# Designing a minibinder against Moraxella DNA polymerase III subunit beta

The target was DNA polymerase III subunit beta from Moraxella, possibly just one domain of it.

Target sequence: MSKTTIHKIPLQVLLASAIFVPSSDVRPYLTYIKVEKGYVTSTNGHCLFKCDIDGLDKELDLFIHPHQIKLLCVGVKAKDKKGDVTIEVTENDEKSVVVMRFDKNATTFDSVNVGRFPNPNRVIPSDDKVTNEMVTLNWDYMAKMQKAGKILGNLTPPSIKSTGKNKPALIDFGEIKFKAVGLVMPIKEW

Starting binder sequence: MSEEVLRQARQLREQGKPDLAAALEEVAALAEEDGLDVRVFVNEQGVIVLQYPDGTRLLMRIDRRR

Modelled complex:
């Protein structure tokens, strides 16, 4: 007996998350966008993106390859890359088939558990850990955060909140309609 | 861009399917830009296929134009 569920995730969130997905990694699960527990996560092991999606089924659990998102955007102009991606999951006894739709495009793939994705909630520090301590950050990772902020519709560059020497820095995307946060490990200092 | 993609795009345009032809060309350009080792083509059902040498496929469809 098959069952179909329908979900929506903003395209801007999927595009922003894709920025942090490495093209290759010895840990294959990092080469995907993870959707689980009502949020979207991506990481290259040095920086991380997480966005909570209001109303998303907390049981939805998917690995999405970033090329799926690129294919959905074929023929779509930059100004039109907003609104929701519809995600249709059809489960049967053997597998789950995913159809993603945006604009005039649809992609289809089998849902596969690629491995154990890092839990973002274990690495994102609480706001009460924010300090004034200066840290050195990798500019390549900060460029990714700036690019993500633009996709998410920020009006000002993302701000940085240090949580201490050799501890994750929080990236605040500012006034946006998405509950997104970034995280960057600073350059190690002795 | 492969000669297969160019021939299929011309054929699709002759068949009155210019949006599918343009999408096929854009998918082929995306695959080349990202360095994917894939064959890109349109199958008999009008689905754009990116097929890896091991047989793995990425599938993309264009819904009906309005």

Nothing was tested at the bench: all structures and effects on binding are a model's predictions.

## Round 1

The binder first received p.Val27Ile + p.Arg61Asp + p.Ile62Tyr. Val27, in its second helix, rested against target Leu71 and Val74. In its third strand, Arg61 shared a backbone hydrogen bond with target Ala106, and Ile62 grazed target Lys104 and Asn105.

The variant came out far behind the starting design in the prediction and could not be placed reliably on the target. Extra bulk or the charge reversal could have been responsible, but these effects were not separated.

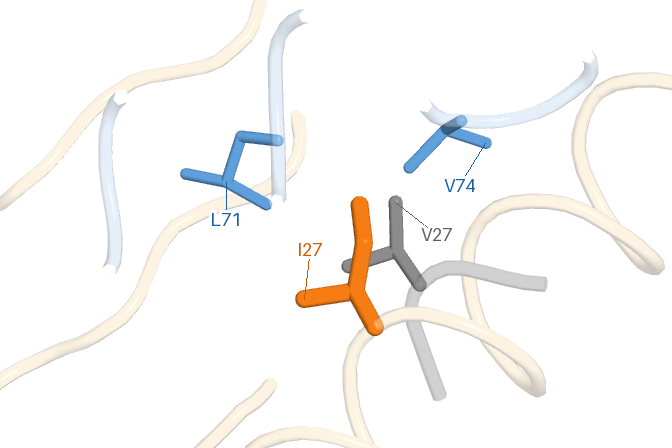
The p.Val27Ile mutation beside target Leu71 and Val74, with the old side chain gray, the new one orange and target residues blue. These views use one predicted model apiece and draw its polar contacts as dashes; only those that persist from model to model count as bonds in the text.

## Round 2

The mutation p.Arg61Lys kept a positive charge on the binder residue whose backbone paired with target Ala106.

The calculation disfavored it. The backbone bond survived, but binder Asp34 lost its hydrogen bond to target His67. Arginine may have helped to hold the binder in position, although the local contacts did not show how.

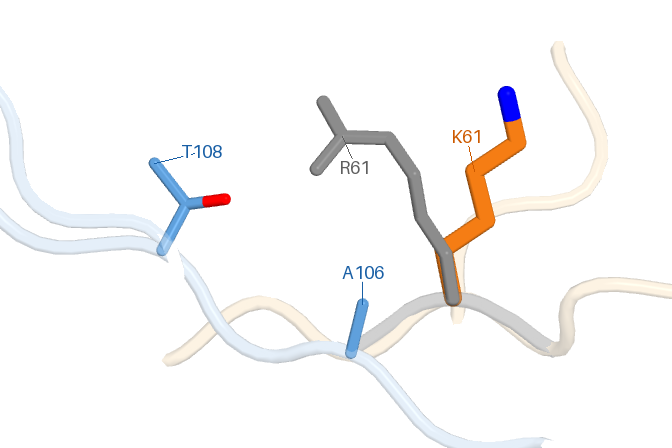
The p.Arg61Lys mutation with target Ala106 and Thr108.

## Round 3

Next came p.Leu30Lys, in the binder's second helix, where the leucine lay against target Lys70.

The modelled interface deteriorated sharply, leaving no dependable binding arrangement. Leucine can cover the hydrocarbon stem of a lysine, and its replacement probably weakened that packing while bringing like charges together.

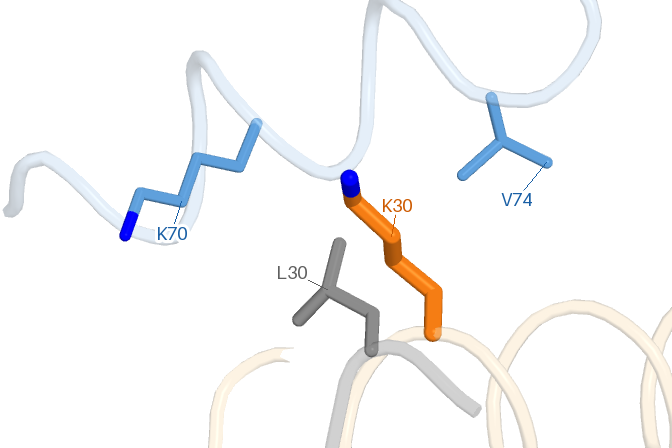
The p.Leu30Lys mutation with target Lys70 and Val74.

## Round 4

This round combined p.Glu26Asn + p.Val27Leu + p.Arg65Ser. Binder Glu26 leaned on target Val74 and hydrogen-bonded to the backbone of target Gly75. Binder Val27 touched target Leu71 and Val74, while Arg65, in the binder's tail, had no lasting partner.

The combination was predicted to diminish binding greatly, and its position on the target was uncertain. Asparagine may have been too short to reach the target's loop, or leucine too large for its space; neither was tested alone.

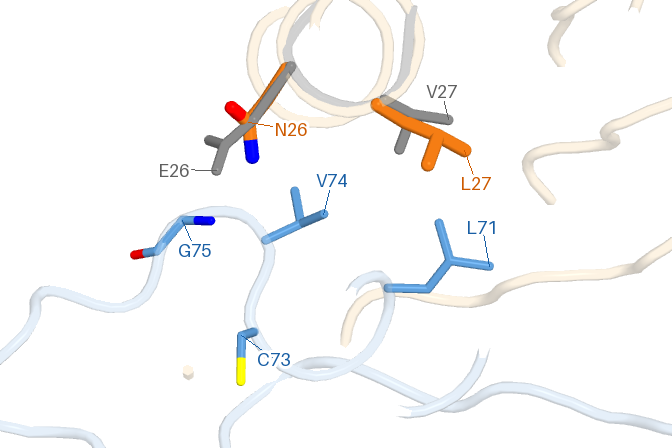
The p.Glu26Asn + p.Val27Leu mutations, overlaid on the earlier design's pose, with target Leu71, Cys73, Val74 and Gly75.

## Round 5

With p.Leu36Ile, the side-chain branch moved closer to the backbone at a binder loop residue that touched target His67.

The variant was expected to be a weaker binder. Ile36 made no steady contact with the target, and binder Val27 lost touch with target Val74. Binder Tyr52 now lay against His67 and hydrogen-bonded to it, evidently without making up the difference. Leucine's shape seemed better suited to reaching the histidine.

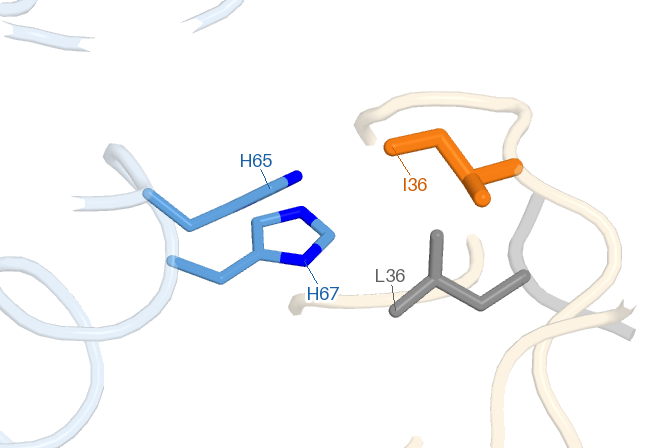
The p.Leu36Ile mutation with target His65 and His67.

## Round 6

The mutation p.Asp63Tyr lay just beyond the binder's third strand, where the aspartate's backbone hydrogen-bonded to that of target Lys104.

It came out behind in the prediction, with no trustworthy placement of the binder. Tyrosine has the same backbone groups, so the likely cause was its bulky ring or the loss of a negative charge near the target lysine.

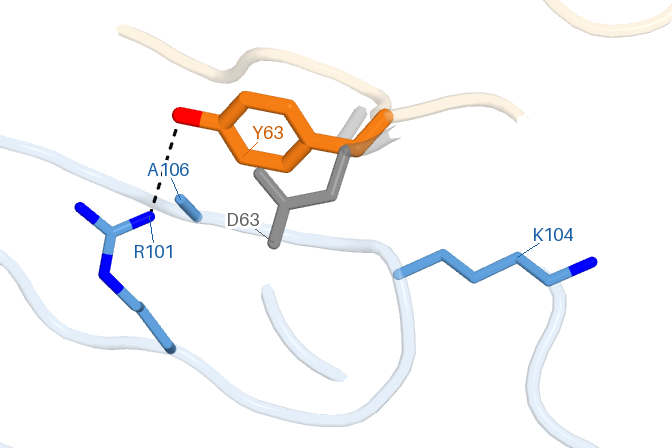
The p.Asp63Tyr mutation with target Arg101, Lys104 and Ala106.

## Round 7

In p.Leu30Lys + p.Leu50Gly + p.Ile62Ala, the binder gave up three hydrophobic side chains. Leu30 had touched target Lys70, Leu50 in the second strand had touched target Leu71, and Ile62 had brushed target Lys104 and Asn105.

The calculation strongly disfavored this set and found no convincing complex. Since p.Leu30Lys had done similar damage alone, little could be learned about the other mutations, though glycine generally destabilizes a strand.

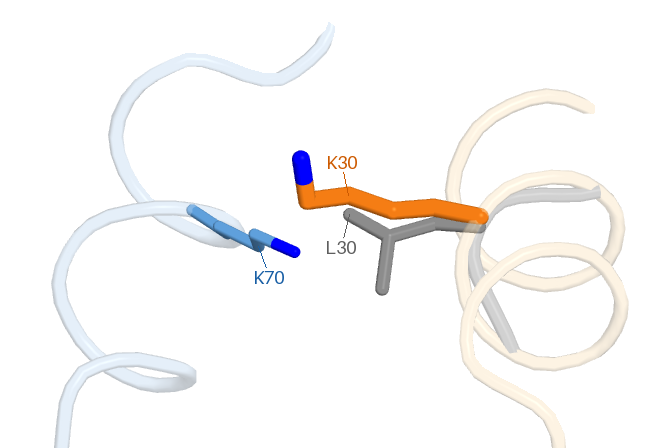
The p.Leu30Lys mutation, overlaid on the earlier design's pose, with target Lys70.

## Round 8

The mutation p.Leu58Ile reshaped a residue in the binder's third strand that sat against target Leu71.

The modelled interface deteriorated. Ile58 only skimmed target Gln68, Leu71 and Thr108. Isoleucine suits strands well, but here it apparently gave up leucine's close fit without gaining a firm contact in exchange.

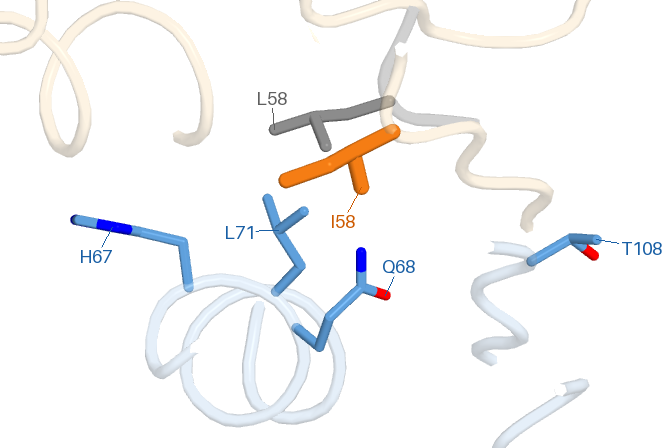
The p.Leu58Ile mutation with target His67, Gln68, Leu71 and Thr108.

## Round 9

The mutation p.Ile62Met put a flexible, unbranched side chain in the binder's third strand, where isoleucine had only glancing contact with target Lys104 and Asn105.

The variant came out far ahead in the prediction and became the running best. Met62 touched the same residues just as lightly, so the contacts did not explain the gain. Methionine may have let the strand settle more comfortably against the rest of the binder.

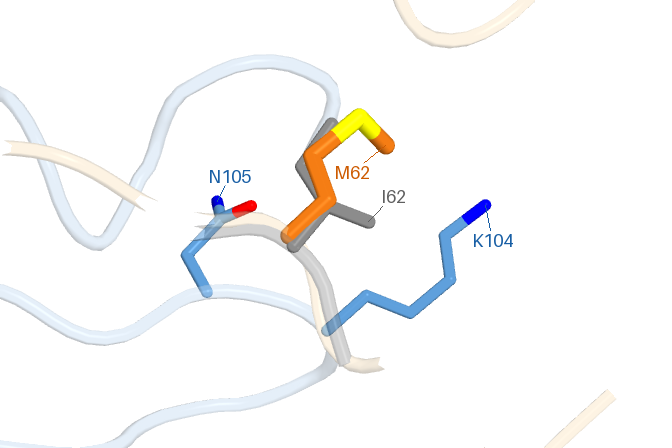
The p.Ile62Met mutation with target Lys104 and Asn105.

## Round 10

On that background came p.Met60Leu. Binder Met60 reached from the third strand to Leu71 and Val74 on the target's helical side, and to Asn105 and Thr107 on the target's strand.

The change was predicted to boost binding and was carried forward. Leu60 kept the contacts with Leu71, Val74 and Asn105, though not Thr107. A less flexible hydrophobic side chain may have filled this space more snugly.

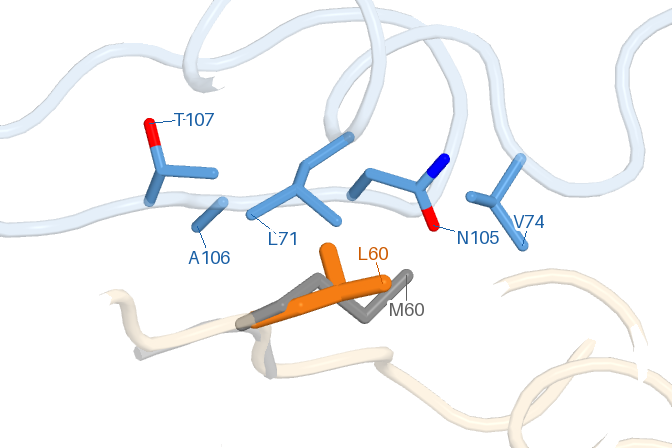
The p.Met60Leu mutation with target Leu71, Val74, Asn105, Ala106 and Thr107.

## Round 11

The mutation p.Leu30Glu placed a negative charge where the binder's leucine had rested on target Lys70.

The variant was expected to be a much weaker binder, and no reliable docking emerged. A salt bridge might have seemed plausible, but both charges had now fared badly here. The likeliest inference was that the site needed leucine's nonpolar surface, with binder Asp34 already answering the lysine's charge.

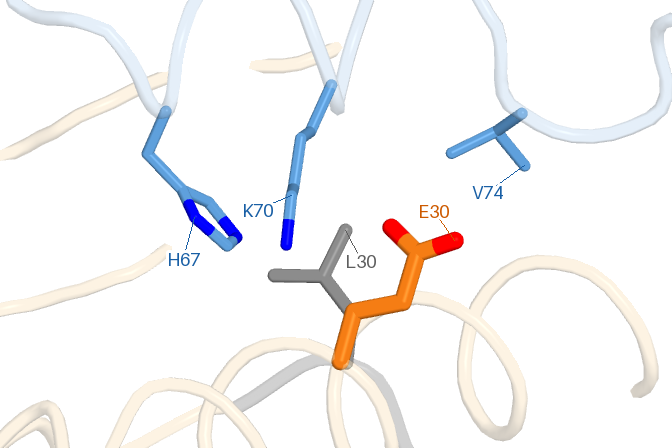
The p.Leu30Glu mutation with target His67, Lys70 and Val74.

## Round 12

The mutation p.Glu26Tyr replaced the binder glutamate that touched target Val74 and hydrogen-bonded to the backbone of target Gly75.

It fell far behind the running best in the prediction, and the binder's placement became doubtful. A rigid ring probably could not reproduce the way glutamate laid its stem on the valine while presenting a carboxylate to the backbone.

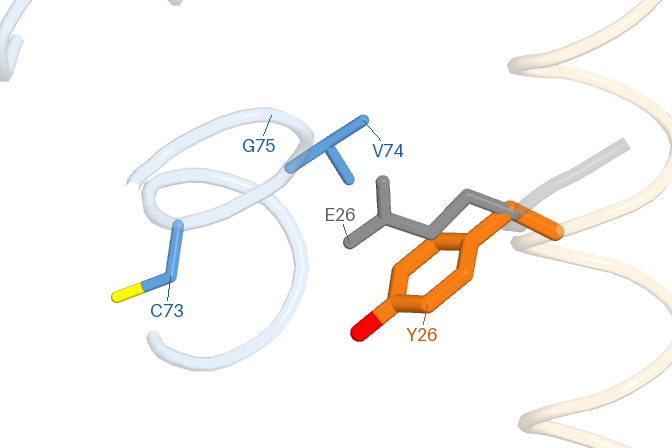
The p.Glu26Tyr mutation with target Cys73, Val74 and Gly75.

## Round 13

This round brought p.Val27Ile + p.Asp34Asn + p.Arg65Lys. Binder Val27 touched target Leu71 and Val74. Binder Asp34, on the same helix, lay against target His67, hydrogen-bonded to it and formed a salt bridge with target Lys70. Binder Arg65 had no steady contact.

The calculation disfavored the variant heavily and gave no credible bound arrangement. Neutral asparagine cannot form that salt bridge, which offered one explanation. However, every variant enlarging Val27 had also fared very poorly, always alongside other mutations, so the cause remained open.

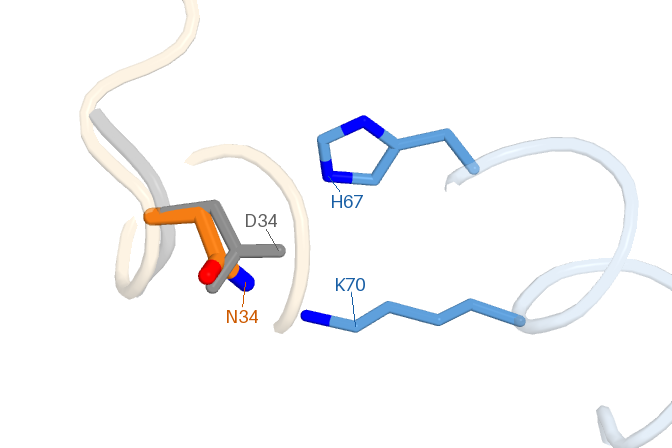
The p.Asp34Asn mutation, overlaid on the earlier design's pose, with target His67 and Lys70.

## Round 14

Three leucines in the binder's sheet became polar in p.Leu50Gln + p.Leu58Thr + p.Leu59Thr. In the running best, Leu50 touched target Leu71, Leu58 touched target His67 and Leu71, and Leu59 lightly met target Leu71, Ala106, Thr107 and Thr108.

The modelled interface improved, making this the new running best. Gln50 lay against His67 and Leu71 and hydrogen-bonded to the histidine. Thr58 met target Phe109, and Thr59 formed the backbone bond to Thr108 that Leu59 had made in the starting design. Binder Asp34 also settled against target Lys70, while binder Val27, Leu60 and Met62 lost contact with target Val74, Leu71 and Lys104, respectively.

The added hydrogen bonds and threonine's preference for strands may have outweighed the lost packing, but no single mutation could be credited.

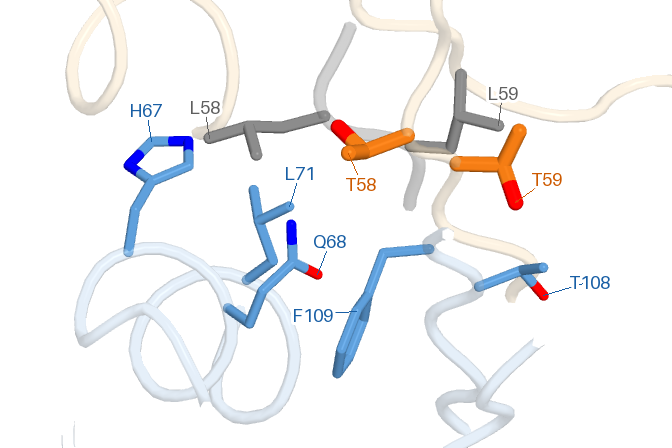
The p.Leu58Thr + p.Leu59Thr mutations with target His67, Gln68, Leu71, Thr108 and Phe109.

## Round 15

The binder's third strand next received p.Thr59Phe + p.Leu60Met + p.Arg61Glu. Thr59 and Arg61 made backbone bonds to target Thr108 and Ala106, respectively, and Leu60 now touched target Val74, Asn105 and Thr107.

Together they were predicted to diminish binding. Both backbone bonds persisted, Phe59 added packing against Thr108, and Met60 reached target Leu71, but binder Gln50 no longer nestled against target His67 and Leu71. The result agreed with the earlier preferences for Leu60 and Arg61, without isolating either.

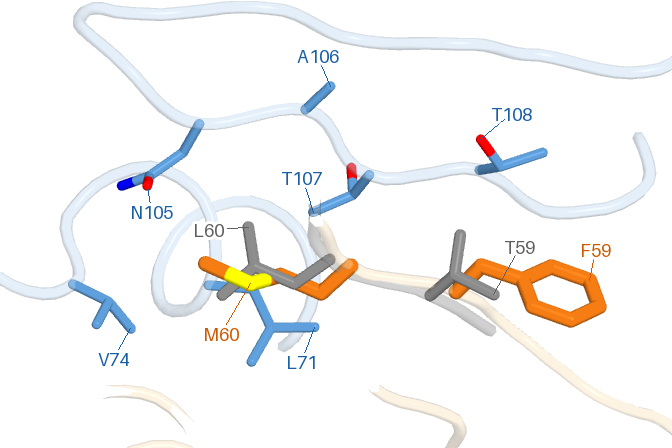
The p.Leu60Met + p.Thr59Phe mutations with target Leu71, Val74, Asn105, Ala106, Thr107 and Thr108.

## Round 16

The mutation p.Leu60Gln introduced an amide where the binder's leucine sat among target Val74, Asn105 and Thr107.

The variant was strongly disfavored by the calculation. Gln60 hydrogen-bonded to target Asn105 and the backbone of target Leu71, and touched Leu71 and Thr107, but not Val74. Binder Thr58 traded its contact with target Phe109 for a hydrogen bond to target Gln68, and binder Gln50 slipped off Leu71. The new bonds probably could not repay the cost of stripping water from an amide in a largely hydrophobic site.

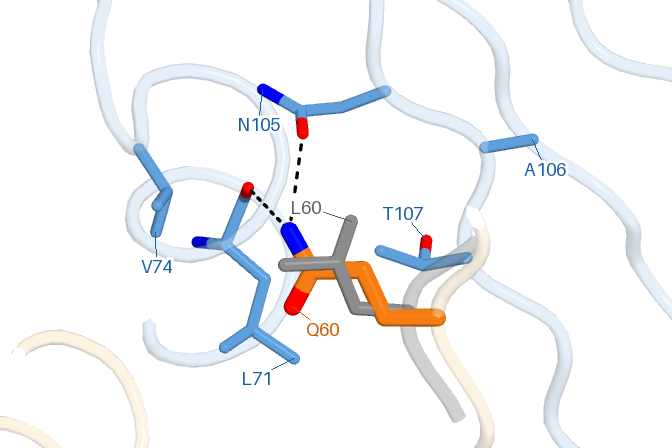
The p.Leu60Gln mutation with target Leu71, Val74, Asn105, Ala106 and Thr107.

## Round 17

The combination p.Arg57His + p.Thr58Gln + p.Arg65Asn altered the binder's third strand and tail. Arg57 grazed target Thr108, Thr58 rested on target Phe109, and Arg65 had no persistent partner.

The variant came out about level in the prediction, and the running best was retained. His57 brushed Thr108 and Phe109, Gln58 kept the Phe109 contact and hydrogen-bonded to target Gln68, and Asn65 remained unengaged. These positions appeared tolerant of polar substitutions, though opposing effects could have cancelled.

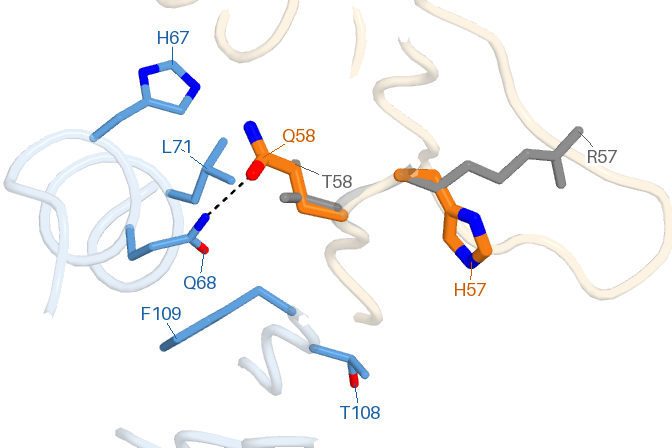
The p.Thr58Gln + p.Arg57His mutations with target His67, Gln68, Leu71, Thr108 and Phe109.

## The final design

The best design overall came from round 14 and carried p.Leu50Gln + p.Leu58Thr + p.Leu59Thr + p.Met60Leu + p.Ile62Met. It came out far ahead of the starting binder in the prediction, with a confidently modelled interface.

Final binder sequence: MSEEVLRQARQLREQGKPDLAAALEEVAALAEEDGLDVRVFVNEQGVIVQQYPDGTRTTLRMDRRR

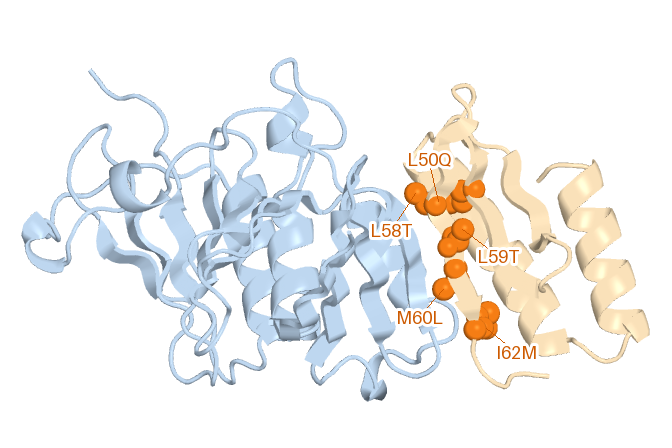
The whole final complex, with the target pale blue, the binder pale orange and side chains that differ from the start as orange spheres.

## What this target wants from a binder

The predictions favored a binder that paired a strand with the target's own while covering the neighboring helix. Binder residues 59, 61 and 63 supplied backbone bonds to target Thr108, Ala106 and Lys104. Their side chains still mattered, with arginine preferred to lysine at 61 and aspartate to tyrosine at 63. Binder position 60 did best with hydrophobic leucine, and position 62 with methionine, for reasons the contacts left unclear.

On the helical side, the calculations favored keeping binder Glu26 at target Val74 and Gly75, Leu30 against target Lys70, and Leu36 against target His67. Binder Val27 beside target Leu71, and Asp34 bridging His67 and Lys70, also looked worth preserving, though neither was changed alone. Polar residues suited the binder's sheet when Gln50, reaching target His67, came together with Thr58 and Thr59.

The predictions argued against either charge at binder position 30, tyrosine at 26, glutamine at 60, and isoleucine in place of leucine at 36 or 58. Extra hydrogen bonds were no guarantee of stronger predicted binding, particularly where they displaced hydrophobic packing.